Researcher: The target is the antibiotic biosynthesis monooxygenase from Treponema sp., with this sequence: MYVQVKYTLKSGCRDDFYQRFRDNNIREMSSTEPGNIEFEIYMPHDRGNEICIFEKWETLEDQEKHTQTLHYAILCELKAKYAKKVEEKKYWLTDFEDAETEDFSLR

The starting nanobody binder is: QVQLVESGGGLVQAGGSLRLSCAASGISISRYFMAWYRQDPGKQRALVARILTGGNTFYDDSVKGRFTISRDNAKNTVHLQMNSLKPEDTAVYYCNALSPVTADEYWGQGTQVTVSS

This is the structural model for those sequences.
Amino acid sequence: MYVQVKYTLKSGCRDDFYQRFRDNNIREMSSTEPGNIEFEIYMPHDRGNEICIFEKWETLEDQEKHTQTLHYAILCELKAKYAKKVEEKKYWLTDFEDAETEDFSLR
Amino acid sequence: QVQLVESGGGLVQAGGSLRLSCAASGISISRYFMAWYRQDPGKQRALVARILTGGNTFYDDSVKGRFTISRDNAKNTVHLQMNSLKPEDTAVYYCNALSPVTADEYWGQGTQVTVSS
């Protein structure tokens, strides 16, 4: 199960949002939850008021349990304080079977 | 209009107990993360206890084993049972509601708790 969350923040707030996100160990605590495969935060370098969080979970139930954690509640507080808009999309994904990994370290 | 109204604060001797209550109107608390915060003079509000929509509870280390947060969704109320009170528990206590869906957040006006030696 894949979750994509896009935050559009109030002007000038992204660095403060990210500092609080880090200070509360939200990524570390989320990524160590049972059934978490990925929990990553991305900040577009050319859109200074945007943040994207990408999550991958083994099951829907694992993601639902994530919403009942303290670090999730803290993230909701950060949304309330800093965000103008939050857009969430959820997907069921299957790996593309013939996808390849290129390893440039052998060159 | 959403309102959170705290009650049950007051003056108590160290070692005593108080039960804070938060009555909500304009929302159903079953859909909200509910919390108690405290505020010391000149400081920002600090989390004391939180109860999530699924019933999980979290406490500041300084109050673990002494304070208990609970909710009654049918009565639309949240409580903080405060036992073994210490002078350092003296503060204004605020009820907080936070929607995990909308990020809407509401605060009460606060209730004073004073613990004397």
């Amino acid at each position: 199960m894949y979750v994509q969350v896009k935050y559009t923040l109030k002007s000038g707030c992204r660095d403060d949002f990210y500092q609080r996100f880090r200070d509360n160990n939200i990524r570390e605590m989320s990524s160590t939850e049972p059934g978490n495969i990925e929990f990553e935060i991305y900040m577009p370098h050319d859109r200074g008021n945007e943040i994207c969080i990408f999550e991958k979970w083994e099951t829907l139930e694992d993601q639902e349990k994530h919403t009942q954690t303290l670090h999730y509640a803290i993230l909701c507080e950060l949304k309330a304080k800093y965000a103008k808009k939050v857009e969430e999309k959820k997907y069921w994904l299957t790996d593309f079977e013939d996808a390849e990994t290129e390893d440039f370290s052998l060159r | 209009q959403v309102q959170l109204v705290e009650s049950g604060g007051g003056l108590v001797q160290a070692g005593g107990s108080l039960r804070l209550s938060c009555a909500a109107s304009g929302i159903s608390i079953s859909r909200y993360f509910m919390a108690w915060y405290r505020q010391d003079p000149g400081k920002q509000r600090a989390l004391v206890a939180r109860i999530l929509t699924g019933g999980n509870t979290f406490y500041d280390d300084s109050v673990k084993g002494r304070f208990t947060i609970s909710r009654d969704n049918a009565k639309n109320t949240v409580h903080l049972q405060m036992n073994s009170l210490k002078p350092e528990d003296t503060a204004v206590y605020y009820c907080n509601a936070l929607s995990p869906v909308t990020a809407d957040e509401y605060w009460g006006q606060g209730t004073q708790v004073t613990v004397s030696s």

Modeller: Every structure and binding outcome discussed here is a computational prediction, not a measurement.

Researcher: With the nanobody numbered sequentially along its chain, do Phe33→Val and Thr53→Lys make it a stronger predicted binder?

Modeller: No, it is predicted to be much weaker. In the starting binder, Phe33 in CDR1 rests against target Tyr72 and Ala73, while Thr53 in CDR2 hydrogen-bonds to target Gln68. The variant gives up both the ring and the hydroxyl and has no reliable docking position. Either replacement could be responsible.

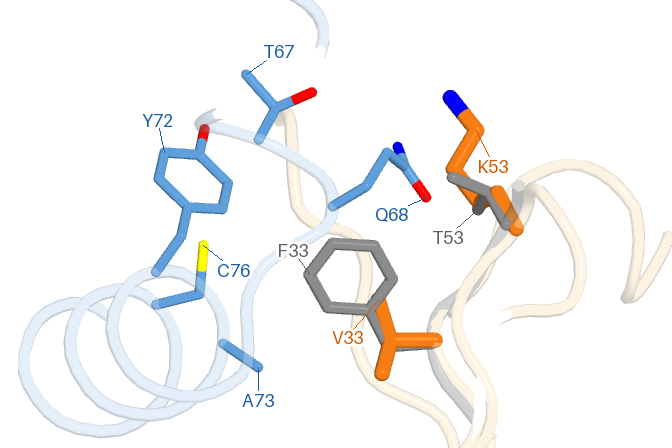
Phe33→Val and Thr53→Lys are overlaid on the earlier pose, with old side chains gray, new ones orange, and target residues including Gln68, Tyr72 and Ala73 blue. Throughout, dashed lines are the polar contacts of just the one model drawn; the text goes by what most predictions agree on, which may be fewer bonds.

Researcher: Does Thr53→Leu alone retain less predicted affinity than the running best, our starting design?

Modeller: Yes, far less is expected. Leucine's side chain cannot reproduce threonine's hydrogen bond to target Gln68, and no convincing complex emerges. That suggests the small polar group matters here.

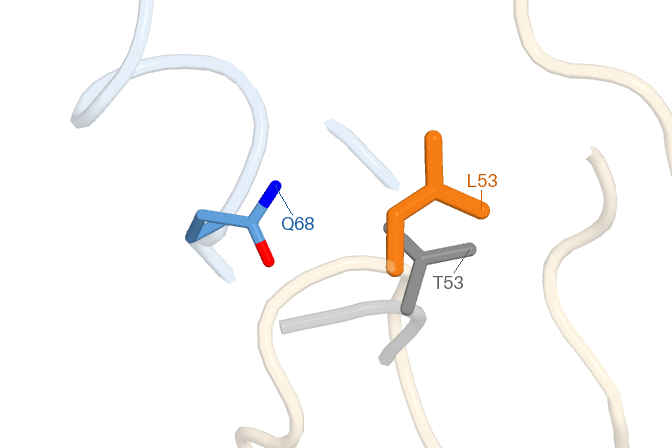
Binder Thr53→Leu is shown beside target Gln68.

Researcher: To decide what to keep, should we expect Thr53→Ile with Val101→His to bind worse than the running best?

Modeller: Yes, it should bind much worse, and its placement is uncertain. Isoleucine branches like threonine but has no hydroxyl to offer target Gln68. Binder Val101 in CDR3 has no consistent target contact to lose, so position 53 is the likelier cause, though the pair cannot prove it.

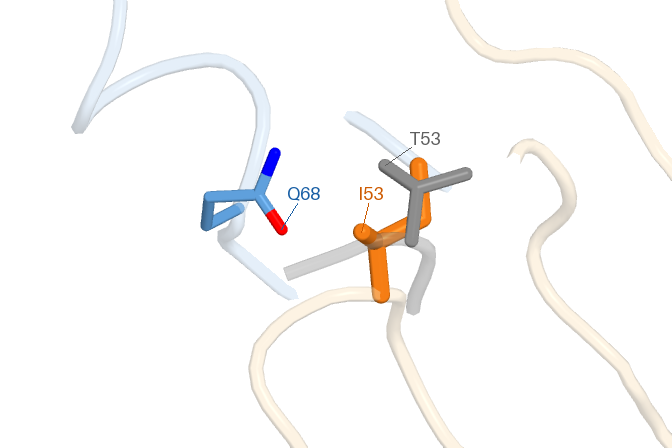
Binder Thr53→Ile appears next to target Gln68.

Researcher: With Leu52→Ile and Pro100→Tyr, is predicted binding increased, decreased or unchanged?

Modeller: Sharply decreased. Binder Leu52 normally lies against target Gln68 and Thr69, and binder Pro100 against target Tyr72. This design reshapes one side chain and greatly enlarges the other. It cannot be placed with confidence, so the contacts do not separate their effects.

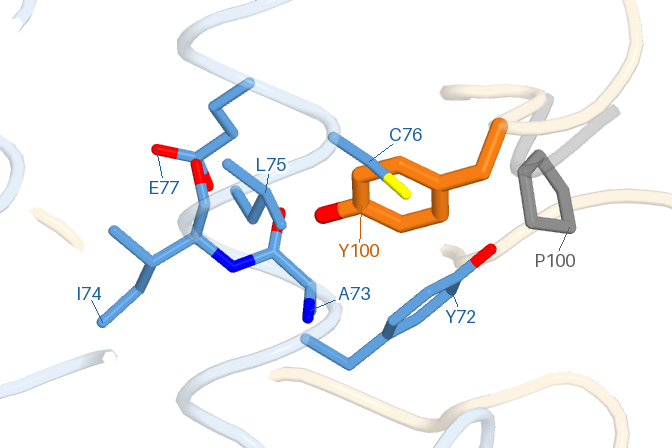
Binder Pro100→Tyr is overlaid on the earlier pose, along target Tyr72 through Glu77.

Researcher: In what direction, if any, would Leu52→Ile alone move binding?

Modeller: Steeply downward, in the prediction, with no dependable bound arrangement. Isoleucine is the same size as leucine but branches closer to the backbone. The fit against target Gln68 and Thr69 therefore seems to depend on shape as well as hydrophobicity.

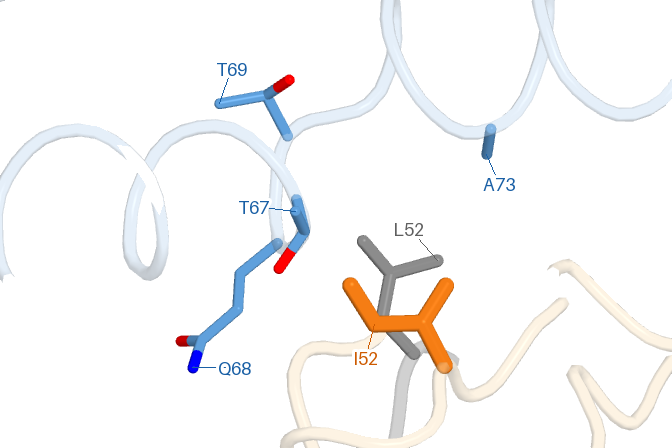
Binder Leu52→Ile is shown with target Thr67, Gln68, Thr69 and Ala73.

Researcher: Good or bad for predicted binding: Thr53→Val with Pro100→Met?

Modeller: Very bad, and the docking is unresolved. Valine nearly copies threonine's shape, but puts a methyl in place of the hydroxyl available to target Gln68. That fits a need for the hydrogen bond, although methionine also replaces the proline touching target Tyr72 and may contribute.

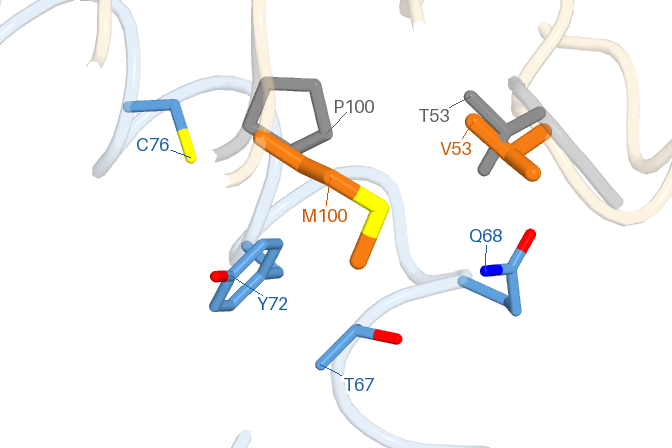
Binder Thr53→Val and Pro100→Met appear with target Thr67, Gln68, Tyr72 and Cys76.

Researcher: Is the Phe58→Val variant a stronger binder?

Modeller: No, it is modelled as far weaker. Binder Phe58 in CDR2 covers target Thr69 and Leu70. Valine is also hydrophobic, but probably too short to span that surface, and the variant finds no clear seat on the target.

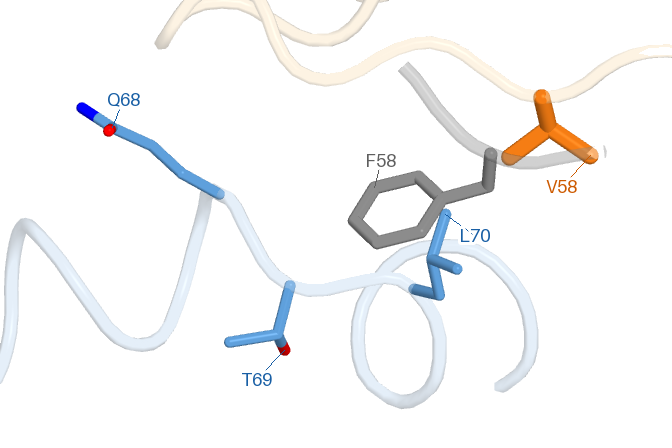
Binder Phe58→Val is drawn near target Gln68, Thr69 and Leu70.

Researcher: Does Leu98→Val retain less affinity than the running best?

Modeller: Yes, its computed affinity is much lower. Binder Leu98 in CDR3 nestles against target Cys76 and Glu77. Shortening it plausibly leaves a gap against that helix, though there is no trustworthy structure of the variant to confirm this.

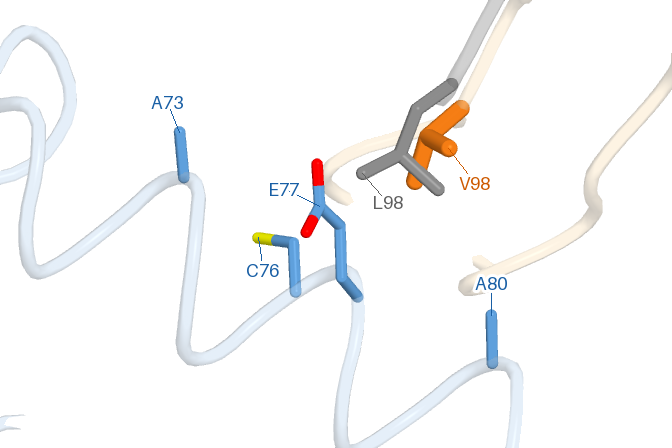
Binder Leu98→Val is shown with target Ala73, Cys76, Glu77 and Ala80.

Researcher: Should a design with Phe33→Tyr and Phe58→Leu bind worse than the running best?

Modeller: Yes, it is expected to bind worse. Tyrosine adds a hydroxyl to the ring beside target Tyr72 and Ala73, while leucine removes the flat aromatic face against target Thr69 and Leu70. The new contacts are uncertain, and neither replacement can be singled out.

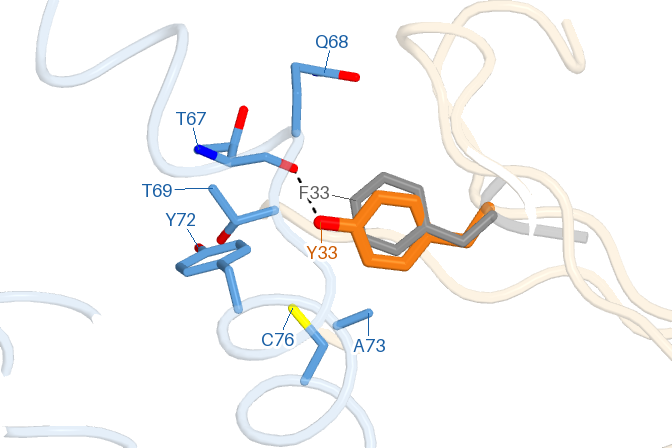
Binder Phe33→Tyr appears among target residues including Thr67, Tyr72 and Ala73.

Researcher: How would you classify the effect of Arg50→Ser with Pro100→Ser?

Modeller: Predicted binding is greatly decreased. Binder Arg50 in CDR2 forms a salt bridge with target Glu77, which a short, neutral serine cannot supply. That is a plausible cause, but the proline against target Tyr72 goes too, and no credible complex remains to inspect.

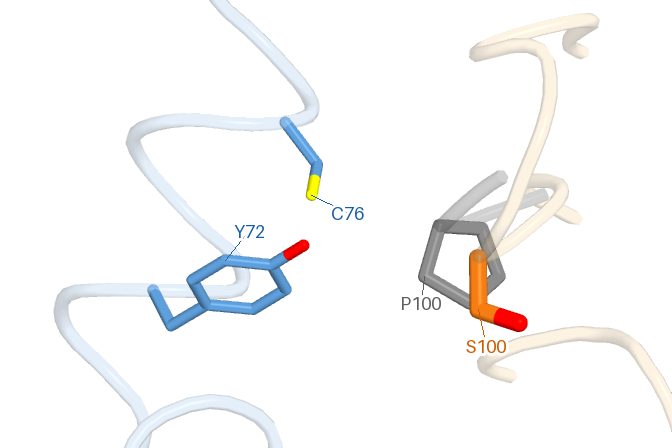
Binder Pro100→Ser is overlaid on the earlier pose near target Tyr72 and Cys76.

Researcher: Which way, if any, would Pro100→Leu move binding?

Modeller: Upward, by prediction, making this the new running best. Binder Leu100 still leans on target Tyr72, and its backbone now hydrogen-bonds to target Tyr72 and Lys79. Binder Ala103 shifts from target Lys79 and Ala80 to Ala83, and binder Arg50 gains packing against target Glu77. The benefit may come from how the loop settles more than from leucine's side chain itself.

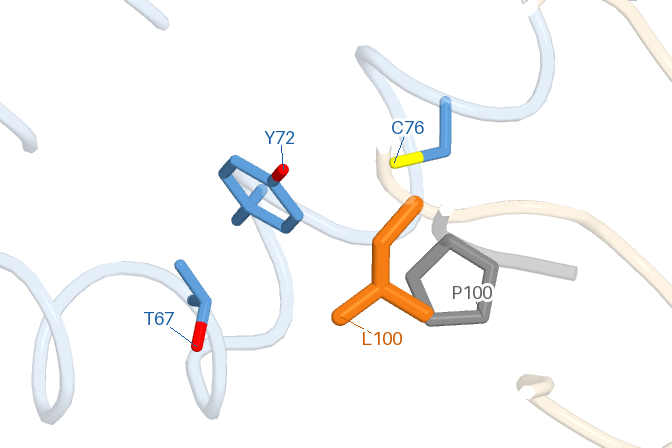
Binder Pro100→Leu is shown with target Thr67, Tyr72 and Cys76.

Researcher: On that background, are Phe33→Tyr and Gly55→Leu good or bad for binding?

Modeller: Very bad, as modelled. Binder Tyr33 keeps the packing against target Tyr72 and Ala73, reaches target Cys76, and hydrogen-bonds to the backbone of target Thr67. Binder position 55 only grazes target Gln68 before and after, while binder Arg50 loses its packing against target Glu77. These contacts do not readily explain so large a drop, and they show that an added hydrogen bond guarantees nothing.

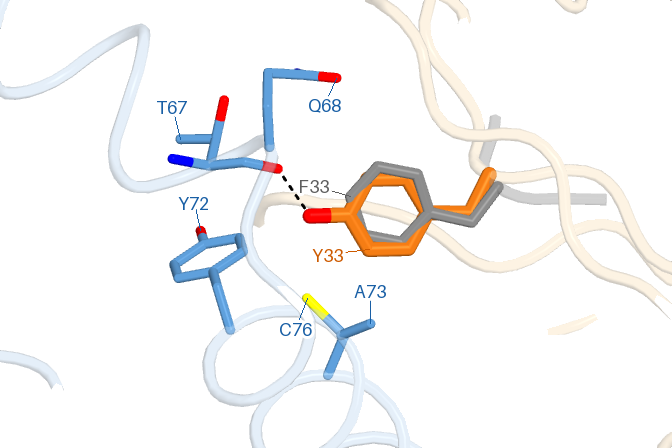
Binder Phe33→Tyr is drawn with target Thr67, Gln68, Tyr72, Ala73 and Cys76.

Researcher: Is the variant with Thr102→Ser and Ala103→Val a stronger binder?

Modeller: Yes, it is predicted to be stronger, and both replacements join Leu100 in the running best. Where binder Ala103 meets only target Ala83, valine extends to target Lys84 and Lys85, whose hydrocarbon stems can suit a nonpolar neighbour. Binder Thr102 brushes target Lys79 and Val86, and serine brushes only Lys79. Valine's broader packing is a plausible explanation, but the pair does not isolate it.

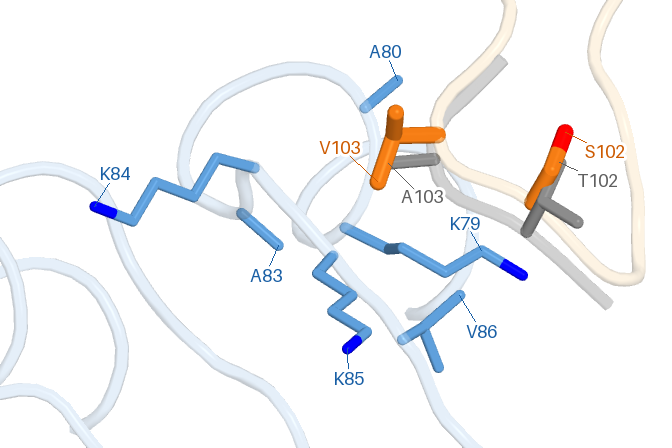
Binder Thr102→Ser and Ala103→Val appear with target Lys79, Ala80 and Ala83 through Val86.

Researcher: Does Glu105→Phe retain less affinity than this running best?

Modeller: Yes, it is expected to retain less. Either side chain at this CDR3 position touches target Ala80, but with phenylalanine, binder Val103 loses target Lys84 and Lys85. The ring gains no new partner and may disturb the neighbouring stretch of loop.

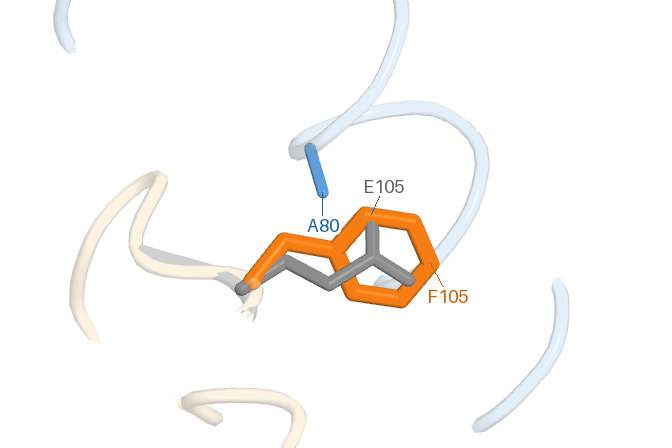
Binder Glu105→Phe is shown beside target Ala80.

Researcher: Should we expect Val103→Phe to bind worse than the running best?

Modeller: Yes, it should bind far worse. Valine fits against target Ala83, Lys84 and Lys85, whereas the phenylalanine variant has no well-defined bound position. I infer that this spot accommodates a compact side chain but not a bulky ring.

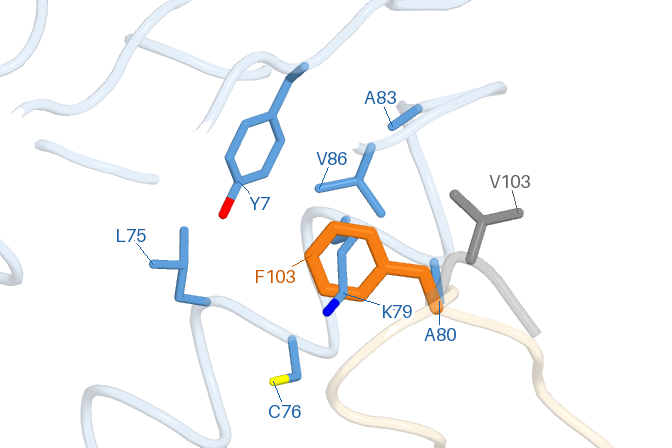
Binder Val103→Phe is overlaid on the earlier pose among target residues including Tyr7, Lys79, Ala83 and Val86.

Researcher: Does Gly54→Lys leave predicted binding increased, decreased or unchanged?

Modeller: Essentially unchanged, so the running best keeps glycine. This CDR2 position hydrogen-bonds to target Gln68 through its backbone, which lysine also does. The added side chain lies against Gln68 without evident benefit.

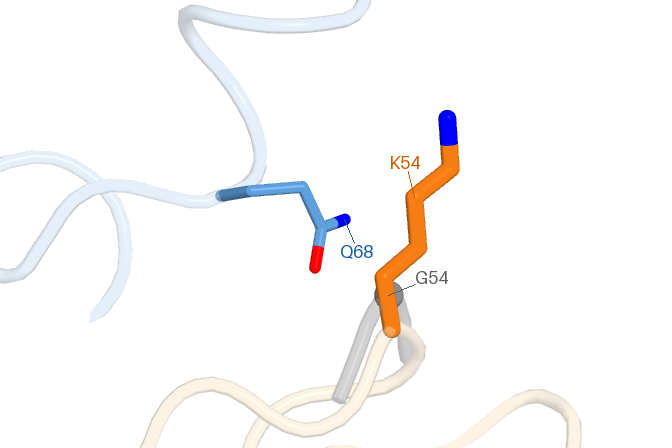
Binder Gly54→Lys appears beside target Gln68.

Researcher: In what direction, if any, would Leu100→Gly with Val101→Ile move binding?

Modeller: Computed binding stays about level, and neither is carried forward. In the running best, Leu100 touches target Tyr72 and makes a backbone hydrogen bond to target Lys79. Glycine loses that packing but bonds through its backbone to both, suggesting that leucine's side chain is dispensable. Binder position 101 only skims target Lys79 and Val86 either way.

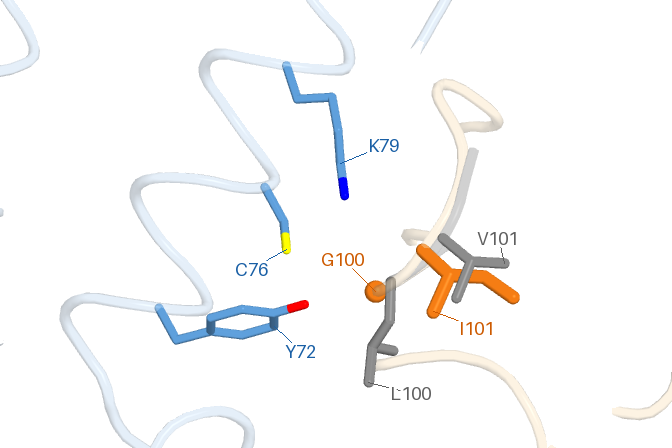
Binder Leu100→Gly and Val101→Ile are shown with target Tyr72, Cys76 and Lys79.

Researcher: Good or bad for binding: Leu100→Pro with Val101→Asn?

Modeller: Good, in the prediction, and this becomes the running best. The restored proline gives up leucine's packing against target Tyr72 but makes backbone hydrogen bonds to target Tyr72 and Lys79, which the starting proline lacks. Binder Asn101, like valine, hardly meets target Lys79 and Val86. A polar residue may suit that marginal position, but the glycine design has similar contacts, so they do not explain the gain or assign it to either replacement.

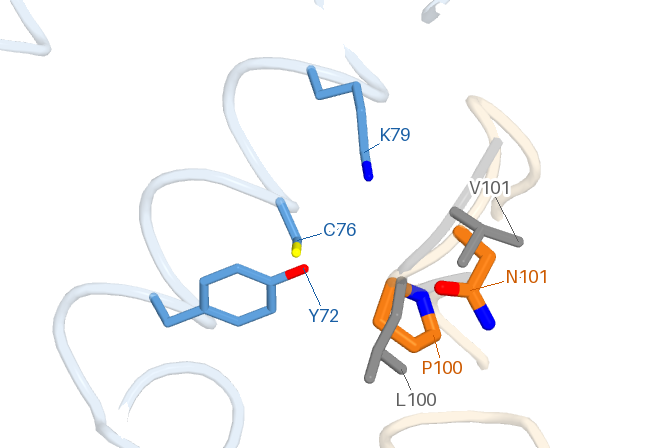
Binder Leu100→Pro and Val101→Asn appear with target Tyr72, Cys76 and Lys79.

Researcher: Is the variant with Gly54→His and Glu105→Leu a stronger binder?

Modeller: No, it is predicted to be weaker and is not kept. Binder His54 preserves the backbone hydrogen bond to target Gln68 and adds packing there. Binder Leu105 still touches target Ala80, but binder Val103 loses target Lys85. That echo of Glu105→Phe points toward position 105, without ruling out histidine.

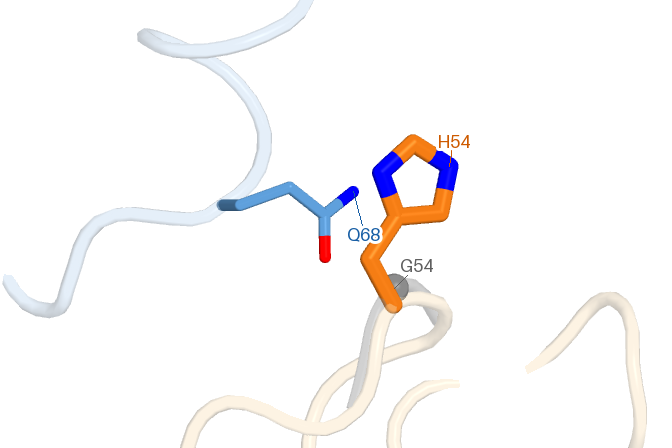
Binder Gly54→His is drawn beside target Gln68.

Researcher: Which design is best overall?

Modeller: The one carrying Val101→Asn, Thr102→Ser and Ala103→Val, with position 100 back at proline. It is predicted to bind far better than the start, with a confidently modelled interface. Its sequence is: QVQLVESGGGLVQAGGSLRLSCAASGISISRYFMAWYRQDPGKQRALVARILTGGNTFYDDSVKGRFTISRDNAKNTVHLQMNSLKPEDTAVYYCNALSPNSVDEYWGQGTQVTVSS

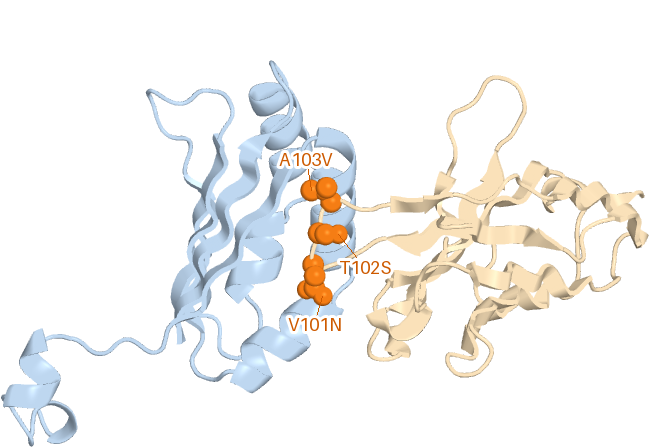
The whole final complex shows the target in pale blue and the binder in pale orange, with side chains that differ from the start as orange spheres.

Researcher: What does this target want from a binder?

Modeller: The predictions favor preserving CDR2's polar contacts: Arg50's positive charge against target Glu77, and the hydrogen bonds from Thr53's hydroxyl, Gly54's backbone and Asn56 to target Gln68. Around these, they favor closely fitted hydrophobic groups on the binder, with phenylalanine at 33 and 58 and leucine at 52 and 98.

In CDR3, they favor backbone hydrogen bonds from position 100 to target Tyr72 and Lys79, joined in the best design by one from binder Ser102 to Lys79. That design also has polar Asn101, compact Val103 against target Ala83 and Lys85, and Glu105 beside target Ala80.

They argue against removing the binder's hydroxyl at 53, changing the branching at 52, shrinking 58 or 98, putting a large ring at 103, or making 105 hydrophobic. Replacing Phe33 or Arg50 also looks unfavorable, although that evidence comes only from paired replacements.